# Changing a nanobody against a Tol-pal-associated thioesterase

The target is the Tol-pal system-associated acyl-CoA thioesterase from Alphaproteobacteria.

Target sequence: MLHRFECRVYYDEVDFGGIVYYANYLKYIERARTEYVRDLGVDQTVLKDQGLVFAVKKLDADYLRPAKFDDVIRVETGLSAVTGARFFMEQNIWRKDEHLFACAVTIVCLTDLGKPARIPAEIRRKLQKNCA

Starting nanobody, numbered sequentially along its chain: QVQLQESGGGLVQAGGSLRLSCATSTHLRSLSKVAWFRQAPGKEREFVAVLWVRFGLTDYANSVKNRFTISRDNAKNTVYLQMNSLKPEDTAVYYCAARPRIGYSFDPESSYNWGQGTQVTVSS

A model of the two together, with the target as the first chain:
């Protein structure tokens, strides 16, 4: 259900003041989503063989407190809803008990031509089983 | 704890309409989803409609699709259920329920907070 992904903030991810550059939060949550999908047993290479990919449609982010060099951060990922062509996630980043970042993410299934497509039924069922 | 108060129930003739209101004690944006359930005498509580607050996504039970519409007013911290083309089978106590946003130190399987319910009676 709620997936956890842990990583360390490295020097190339921070600005001169030692605070994570805002765009790198999106990389942290992307890595977490990759591991989440893998842990559900969803094989994105199978999706690609069918001419389909998952892409981010929308992000709604709140930057609450800065992450700093050498922090150990935890990304928590929950799946809120699944439709025929989209799924909706909430992802949060913590340092211990401090809430650093919150993001509502809309993912869409697309064809090679960039048009919306239905999520294959097997994959959609795996996602639906894990909705909060 | 979010507190929920339903209103707008009553007696209506078949084919008529009612709008239920669910006032929340917190800003709607602090909630993950708000849903309506109903319970007829002698039956289990059943899902009616849901709104995922941050995404604006809605979903409905098959029995009410195209007749009921869930909506909201953020300024009033209120969620609505517009019920059209009412049938005697829609007679029930209607409950509003809500969950806080995912990731606020809560288990995503945490239960709904429930209102007290409002009676809807549809006469033939």
């Amino acid at each position: 259900m709620l997936h956890r992904f842990e990583c360390r903030v490295y020097y190339d991810e921070v600005d001169f003041g030692g605070i994570v550059y805002y765009a790198n939060y999106l990389k942290y949550i992307e890595r977490a989503r990759t591991e989440y999908v893998r842990d559900l047993g969803v094989d994105q290479t199978v999706l690609k063989d069918q001419g389909l990919v998952f892409a981010v449609k929308k992000l709604d982010a709140d930057y609450l407190r800065p992450a700093k060099f050498d922090d150990v951060i935890r990304v928590e990922t929950g799946l809120s809803a699944v439709t025929g062509a989209r799924f909706f996630m909430e992802q949060n980043i913590w340092r211990k008990d401090e809430h650093l970042f919150a993001c509502a993410v809309t993912i869409v299934c697309l064809t090679d031509l960039g048009k919306p497509a239905r999520i294959p039924a097997e994959i959609r069922r795996k996602l639906q089983k894990n909705c909060a | 704890q979010v507190q929920l108060q339903e209103s707008g129930g009553g007696l209506v003739q078949a084919g008529g309409s009612l709008r239920l209101s669910c006032a929340t004690s917190t800003h709607l944006r602090s909630l993950s989803k708000v849903a309506w359930f109903r319970q007829a005498p002698g039956k289990e509580r059943e899902f009616v409609a849901v709104l995922w607050v941050r995404f604006g996504l809605t979903d409905y039970a098959n029995s009410v699709k195209n007749r009921f519409t869930i909506s909201r007013d953020n300024a009033k911290n209120t969620v609505y259920l517009q019920m059209n083309s009412l049938k005697p089978e829609d007679t029930a106590v209607y409950y509003c329920a809500a969950r806080p946003r995912i990731g606020y130190s809560f288990d995503p399987e945490s239960s709904y907070n429930w209102g007290q319910g409002t009676q809807v009676t549809v006469s033939s």

All structures and outcomes here come from comparing computed interfaces, and none is measured.

## Round 1

In the binder's CDR3, Tyr104 rests against target His99, while Phe106 grazes target Leu2. Would Tyr104Lys + Phe106Tyr make the complex more or less stable?

More stable, by prediction, so this becomes the parent sequence. Lys104 lies against target Trp94, and its backbone hydrogen-bonds to target Glu76. Tyr106 finds no lasting partner, but binder Arg29 gains a salt bridge to target Asp62. The loop may sit better, though neither change can be credited alone.

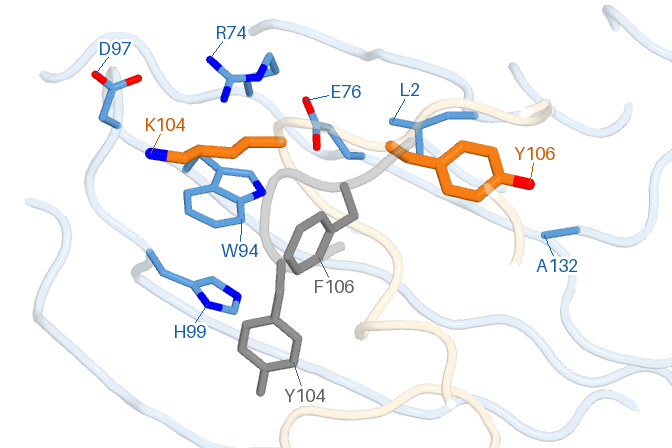
Tyr104Lys + Phe106Tyr near target Glu76, Trp94 and His99, with old side chains gray, new ones orange and target residues blue. Throughout, dashed lines are the polar contacts of just the one model drawn; only those that persist from model to model count as bonds in the text.

## Round 2

Binder Phe55, in CDR2, nestles among target Ser80, Phe88, Met89, Glu90, Ala104 and Val105; Tyr106 has no steady contact. Does Phe55Leu + Tyr106His help or harm binding?

It is predicted to harm it. Leu55 keeps only Phe88 and Ala104, His106 brushes target Leu2 and Glu76, and the binder shifts. Leucine probably fills this largely hydrophobic patch less well than a flat ring, although His106 may contribute.

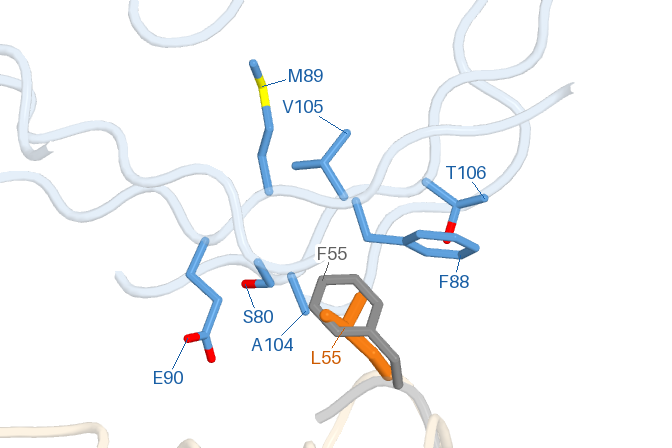
Phe55Leu among target Ser80, Phe88, Met89, Glu90, Ala104 and Val105.

## Round 3

Binder Ser32, in CDR1, hydrogen-bonds to target Glu90, and Lys104 meets target Glu76 and Trp94. Would Ser32Val + Lys104Leu make a better binder?

Probably not; the model looks worse. Val32 only skims target Glu90 and Ala132, and Leu104 only skims His99. Valine has no hydroxyl to offer the glutamate, a plausible cost, but the contacts at position 104 disappear too.

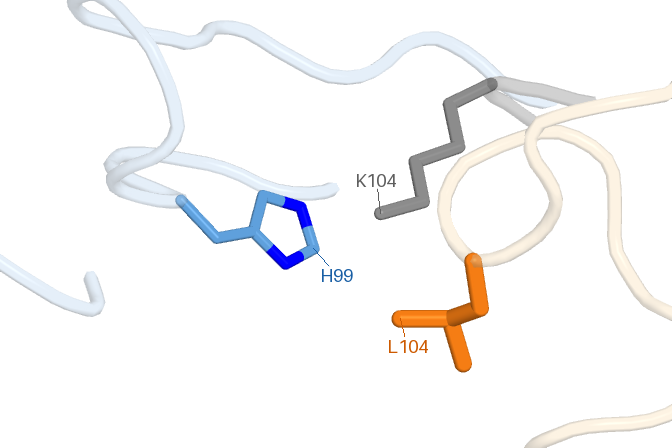
Lys104Leu beside target His99, with the old binder laid onto the new pose.

## Round 4

Binder Arg54, in CDR2, forms salt bridges with target Asp60 and Asp62. Ile102, in CDR3, touches target Leu2, Gly78 and Glu90, and its backbone hydrogen-bonds to Asn92. How stable would the complex be with Arg54Lys + Ile102Asn?

Far less stable, as computed, with no reliable placement of the binder. Lysine keeps the charge with different geometry, while asparagine puts a polar group where hydrocarbon was packed. Either could be responsible.

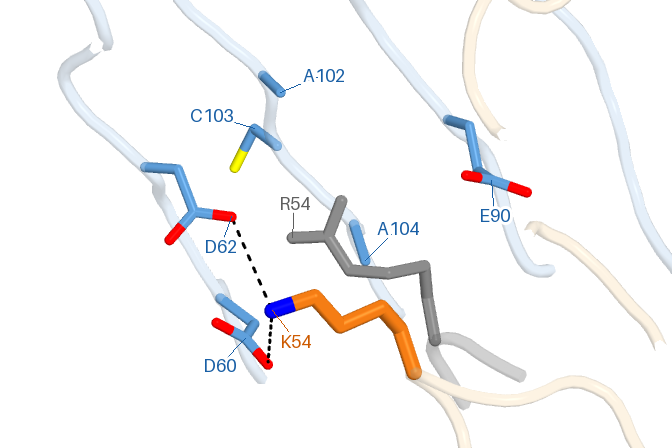
Arg54Lys near target Asp60, Asp62 and Ala104.

## Round 5

Binder Trp52, in CDR2, covers target Ser80 and Ala81 and hydrogen-bonds to the Ser80 backbone. Lys104 still meets Glu76 and Trp94. Is Trp52Pro + Lys104Tyr a help or a harm?

A large predicted harm: the binder has no trustworthy position. The starting design accommodated Tyr104, so suspicion falls on Pro52, whose constrained backbone might distort CDR2.

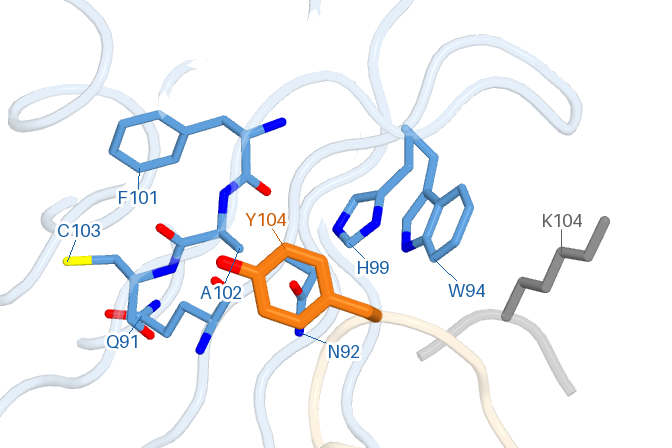
Lys104Tyr near target Asn92, Trp94 and His99, with the variant laid onto the earlier pose.

## Round 6

Binder Phe55 occupies the patch around target Phe88 and Ala104. Would Phe55Trp improve the binder?

Probably not; it looks far worse, and no dependable complex is predicted. Tryptophan is also aromatic, but its double ring may be too bulky for this site.

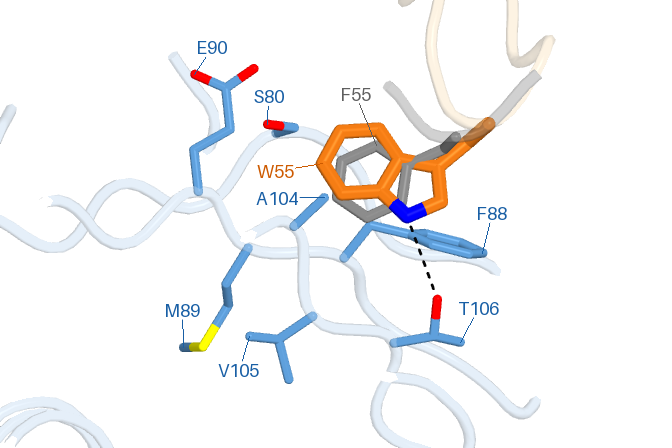
Phe55Trp near target Phe88, Met89, Ala104 and Val105.

## Round 7

The ring of binder Phe55 also reaches target Met89 and Val105. With Phe55Tyr, would stability rise or fall?

It is expected to fall sharply, leaving the binding arrangement uncertain. Tyrosine adds only a hydroxyl, which suggests that the ring's tip has no spare room or no suitable polar partner.

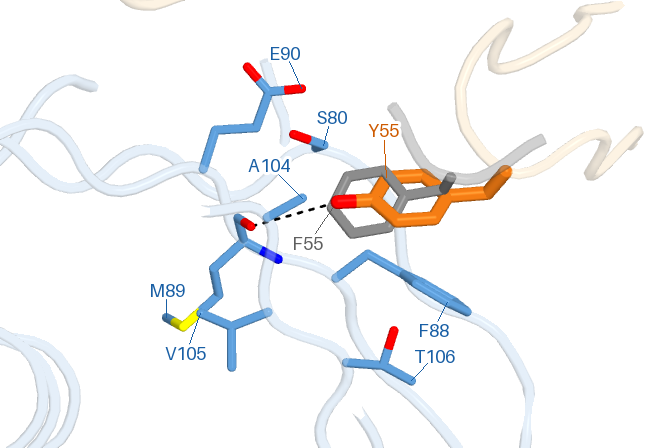
Phe55Tyr near target Ser80, Phe88, Met89 and Val105.

## Round 8

Binder Phe55 borders acidic Glu90 on the target as well as hydrophobic Phe88. Does Phe55Lys help or harm?

It harms predicted binding greatly, and no convincing pose emerges. Trading ring packing for a partly buried charge probably costs more than Glu90 could repay.

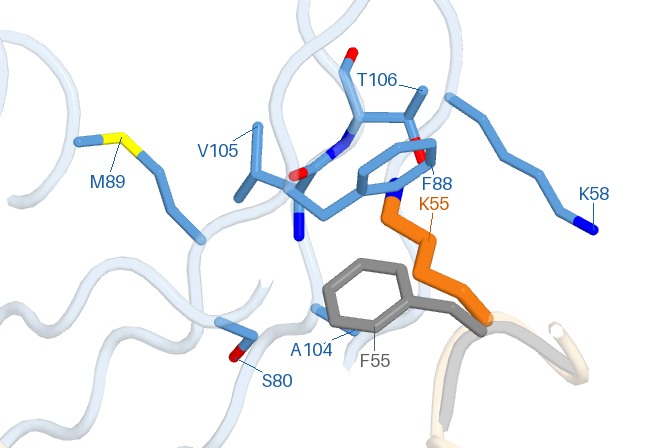
Phe55Lys near target Lys58, Phe88 and Ala104, with the variant laid onto the earlier pose.

## Round 9

Binder Phe55 sits against target Phe88, and Ile102 against target Leu2, Gly78 and Glu90. Would Phe55Lys + Ile102Tyr be an improvement?

Probably not; the prediction is far worse, without a credible complex. Lys55 does this by itself, so the round shows only that Tyr102 does not rescue it.

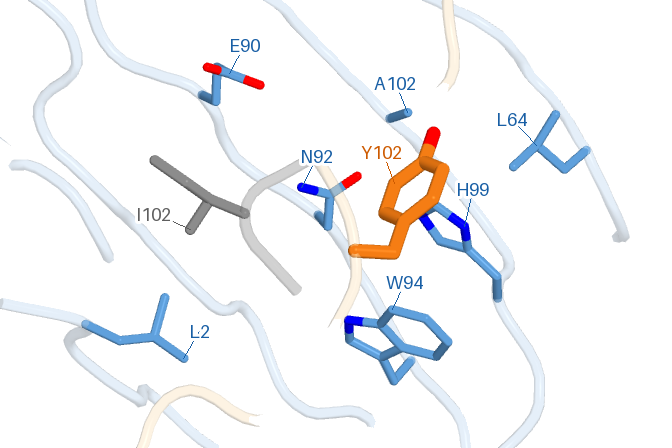
Ile102Tyr near target Leu2, Glu90, Asn92 and Trp94, with the variant laid onto the earlier pose.

## Round 10

Binder Trp52 engages target Ser80 and Ala81, while Lys104 engages target Glu76 and Trp94. Would Trp52His + Lys104Ser leave the complex more or less stable?

About equally stable in the model, and the parent sequence stays. His52 touches Ser80 and Ala81 only lightly. Ser104 preserves both the Trp94 contact and the backbone hydrogen bond to Glu76. Apparently neither the large ring at 52 nor the charge at 104 is essential, though the changes could offset each other.

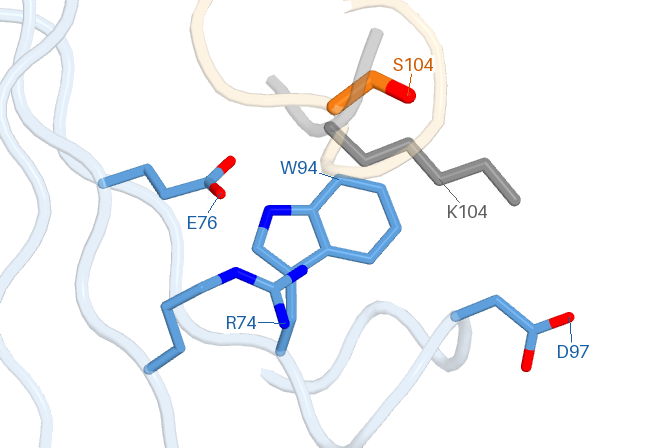
Lys104Ser near target Arg74, Glu76, Trp94 and Asp97.

## Round 11

Binder Arg29, in CDR1, pairs with target Asp60 and Asp62. In CDR2, Phe55 and Leu57 both lean on target Phe88. Does Arg29Lys + Phe55Met + Leu57Trp help or harm binding?

The computed harm is large, and the binder cannot be placed with confidence. Given the earlier rounds, flexible methionine in place of Phe55 is a likely cause, but an altered salt bridge or crowding by Trp57 could also matter.

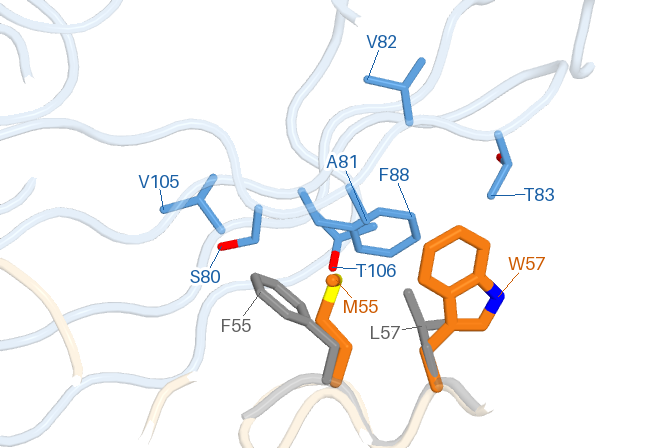
Phe55Met + Leu57Trp near target Ser80, Thr83 and Phe88, with the variant laid onto the earlier pose.

## Round 12

Binder Val53, in CDR2, makes no consistent target contact. Ile102 touches target Leu2, Gly78 and Glu90. Would Val53Pro + Ile102Leu make the binder better?

Probably, yes; it is predicted to be better and becomes the parent sequence. Leu102 exchanges Leu2 for target Ala132, keeping Gly78, Glu90 and the backbone bond to Asn92. Pro53 has no steady contact either. Leucine's branching may fit better, or proline may stabilize the loop; the two effects cannot be separated.

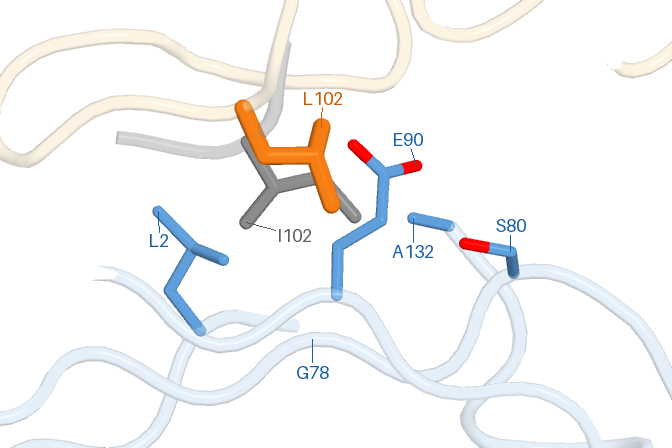
Ile102Leu among target Leu2, Gly78, Ser80, Glu90 and Ala132.

## Round 13

Binder Arg54 bridges to target Asp60 and Asp62, and the Lys104 backbone bonds to target Glu76. Pro108, in CDR3, has no lasting contact. Would Arg54Pro + Lys104Trp + Pro108Ser raise or lower stability?

They are predicted to raise it, and all three join the parent sequence. Pro54 gives up the salt bridges, and Ser108 has no steady partner. Trp104 hydrogen-bonds to target Asn92 and lies against target His99 and Ala102. Binder Arg101 gains a salt bridge to Glu90, Tyr106 reaches Trp94, and Leu57 reaches Thr83.

Tryptophan's broad ring and hydrogen-bond donor plausibly suit this site, though the gain belongs to the group. Arg54 is evidently dispensable here, which makes Asn102 more suspect in round 4.

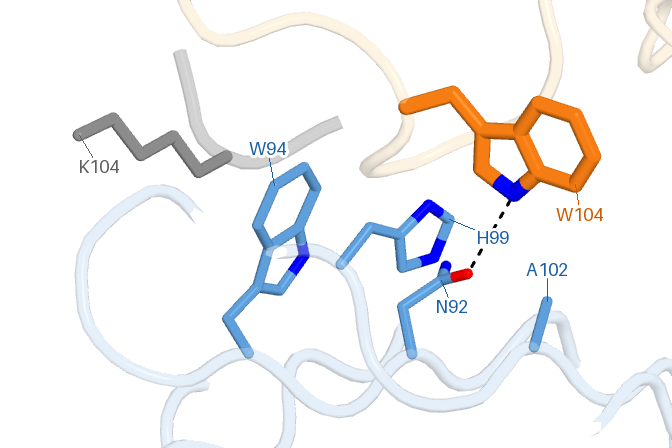
Lys104Trp near target Asn92, Trp94, His99 and Ala102, with the old binder laid onto the new pose.

## Round 14

In the binder's CDR1, Arg29 forms a salt bridge with target Asp62, and Ser32 hydrogen-bonds to target Glu90. Does Arg29Gly + Ser32Pro help or harm?

It does great harm in the prediction, which finds no reliable binding mode. Neither replacement side chain can make the former polar contact, and both may reshape the loop.

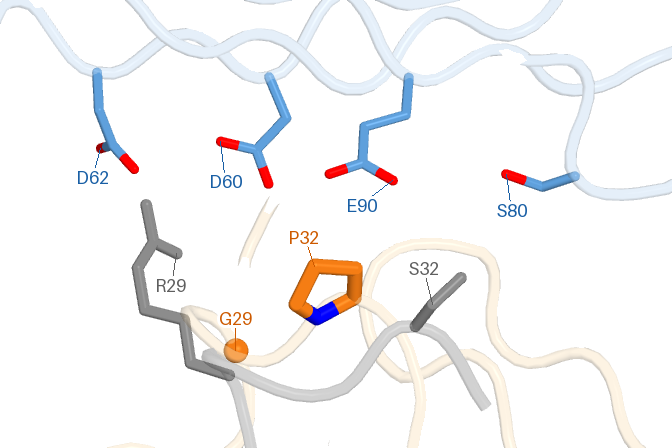
Arg29Gly + Ser32Pro near target Asp60, Asp62 and Glu90.

## Round 15

Binder Arg99, in CDR3, only brushes target Ala132. Would Arg99Tyr make a better binder?

Probably, yes; the model looks better, and the change is kept. Tyr99 touches Ala132 just as lightly, so the contacts do not explain the gain.

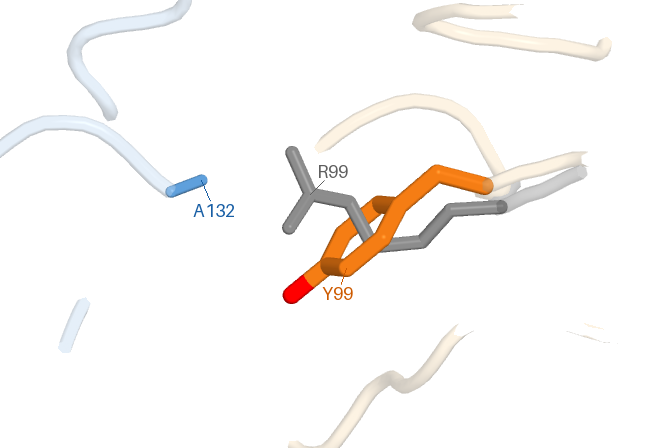
Arg99Tyr beside target Ala132.

## What this target wants

The best design comes from round 15 and carries Val53Pro + Arg54Pro + Arg99Tyr + Ile102Leu + Tyr104Trp + Phe106Tyr + Pro108Ser. It is predicted to be far better than the start, with a confidently modelled interface.

Final sequence: QVQLQESGGGLVQAGGSLRLSCATSTHLRSLSKVAWFRQAPGKEREFVAVLWPPFGLTDYANSVKNRFTISRDNAKNTVYLQMNSLKPEDTAVYYCAAYPRLGWSYDSESSYNWGQGTQVTVSS

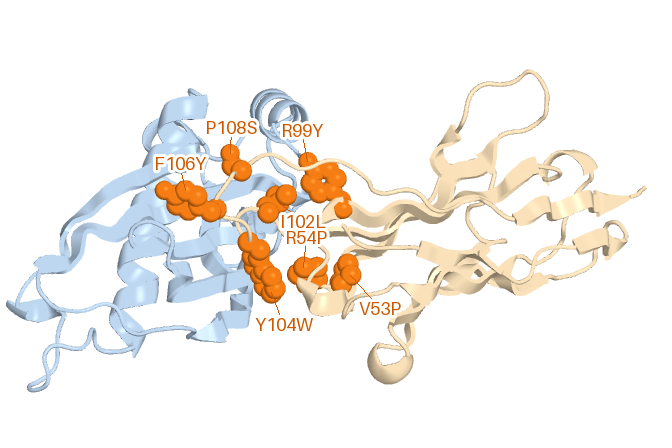
The final complex, with the target pale blue, the binder pale orange and side chains that differ from the start as orange spheres.

The predictions most clearly favor phenylalanine at binder position 55, against the target strands bearing Phe88 and Ala104. Trp52 and Leu57 flank it, although histidine at 52 is tolerated alongside Ser104.

In CDR3, they favor an aliphatic residue at 102, with leucine against target Gly78 and Glu90 and its backbone bonded to Asn92. Trp104 beside target Asn92 and His99, and Tyr106 against Trp94, Lys96 and Asp97, extend the interface, though neither is tested alone. Tyr99 is favored for unclear reasons.

The modelled acidic residues of the target suit positive charges and hydrogen-bond donors: binder Arg29 for Asp62, and Ser32 and Arg101 for Glu90.

Above all, the predictions argue against replacing Phe55, even with tyrosine. On evidence from combined changes only, they also discourage proline at 52, asparagine at 102, and removing the polar side chains at 29 and 32.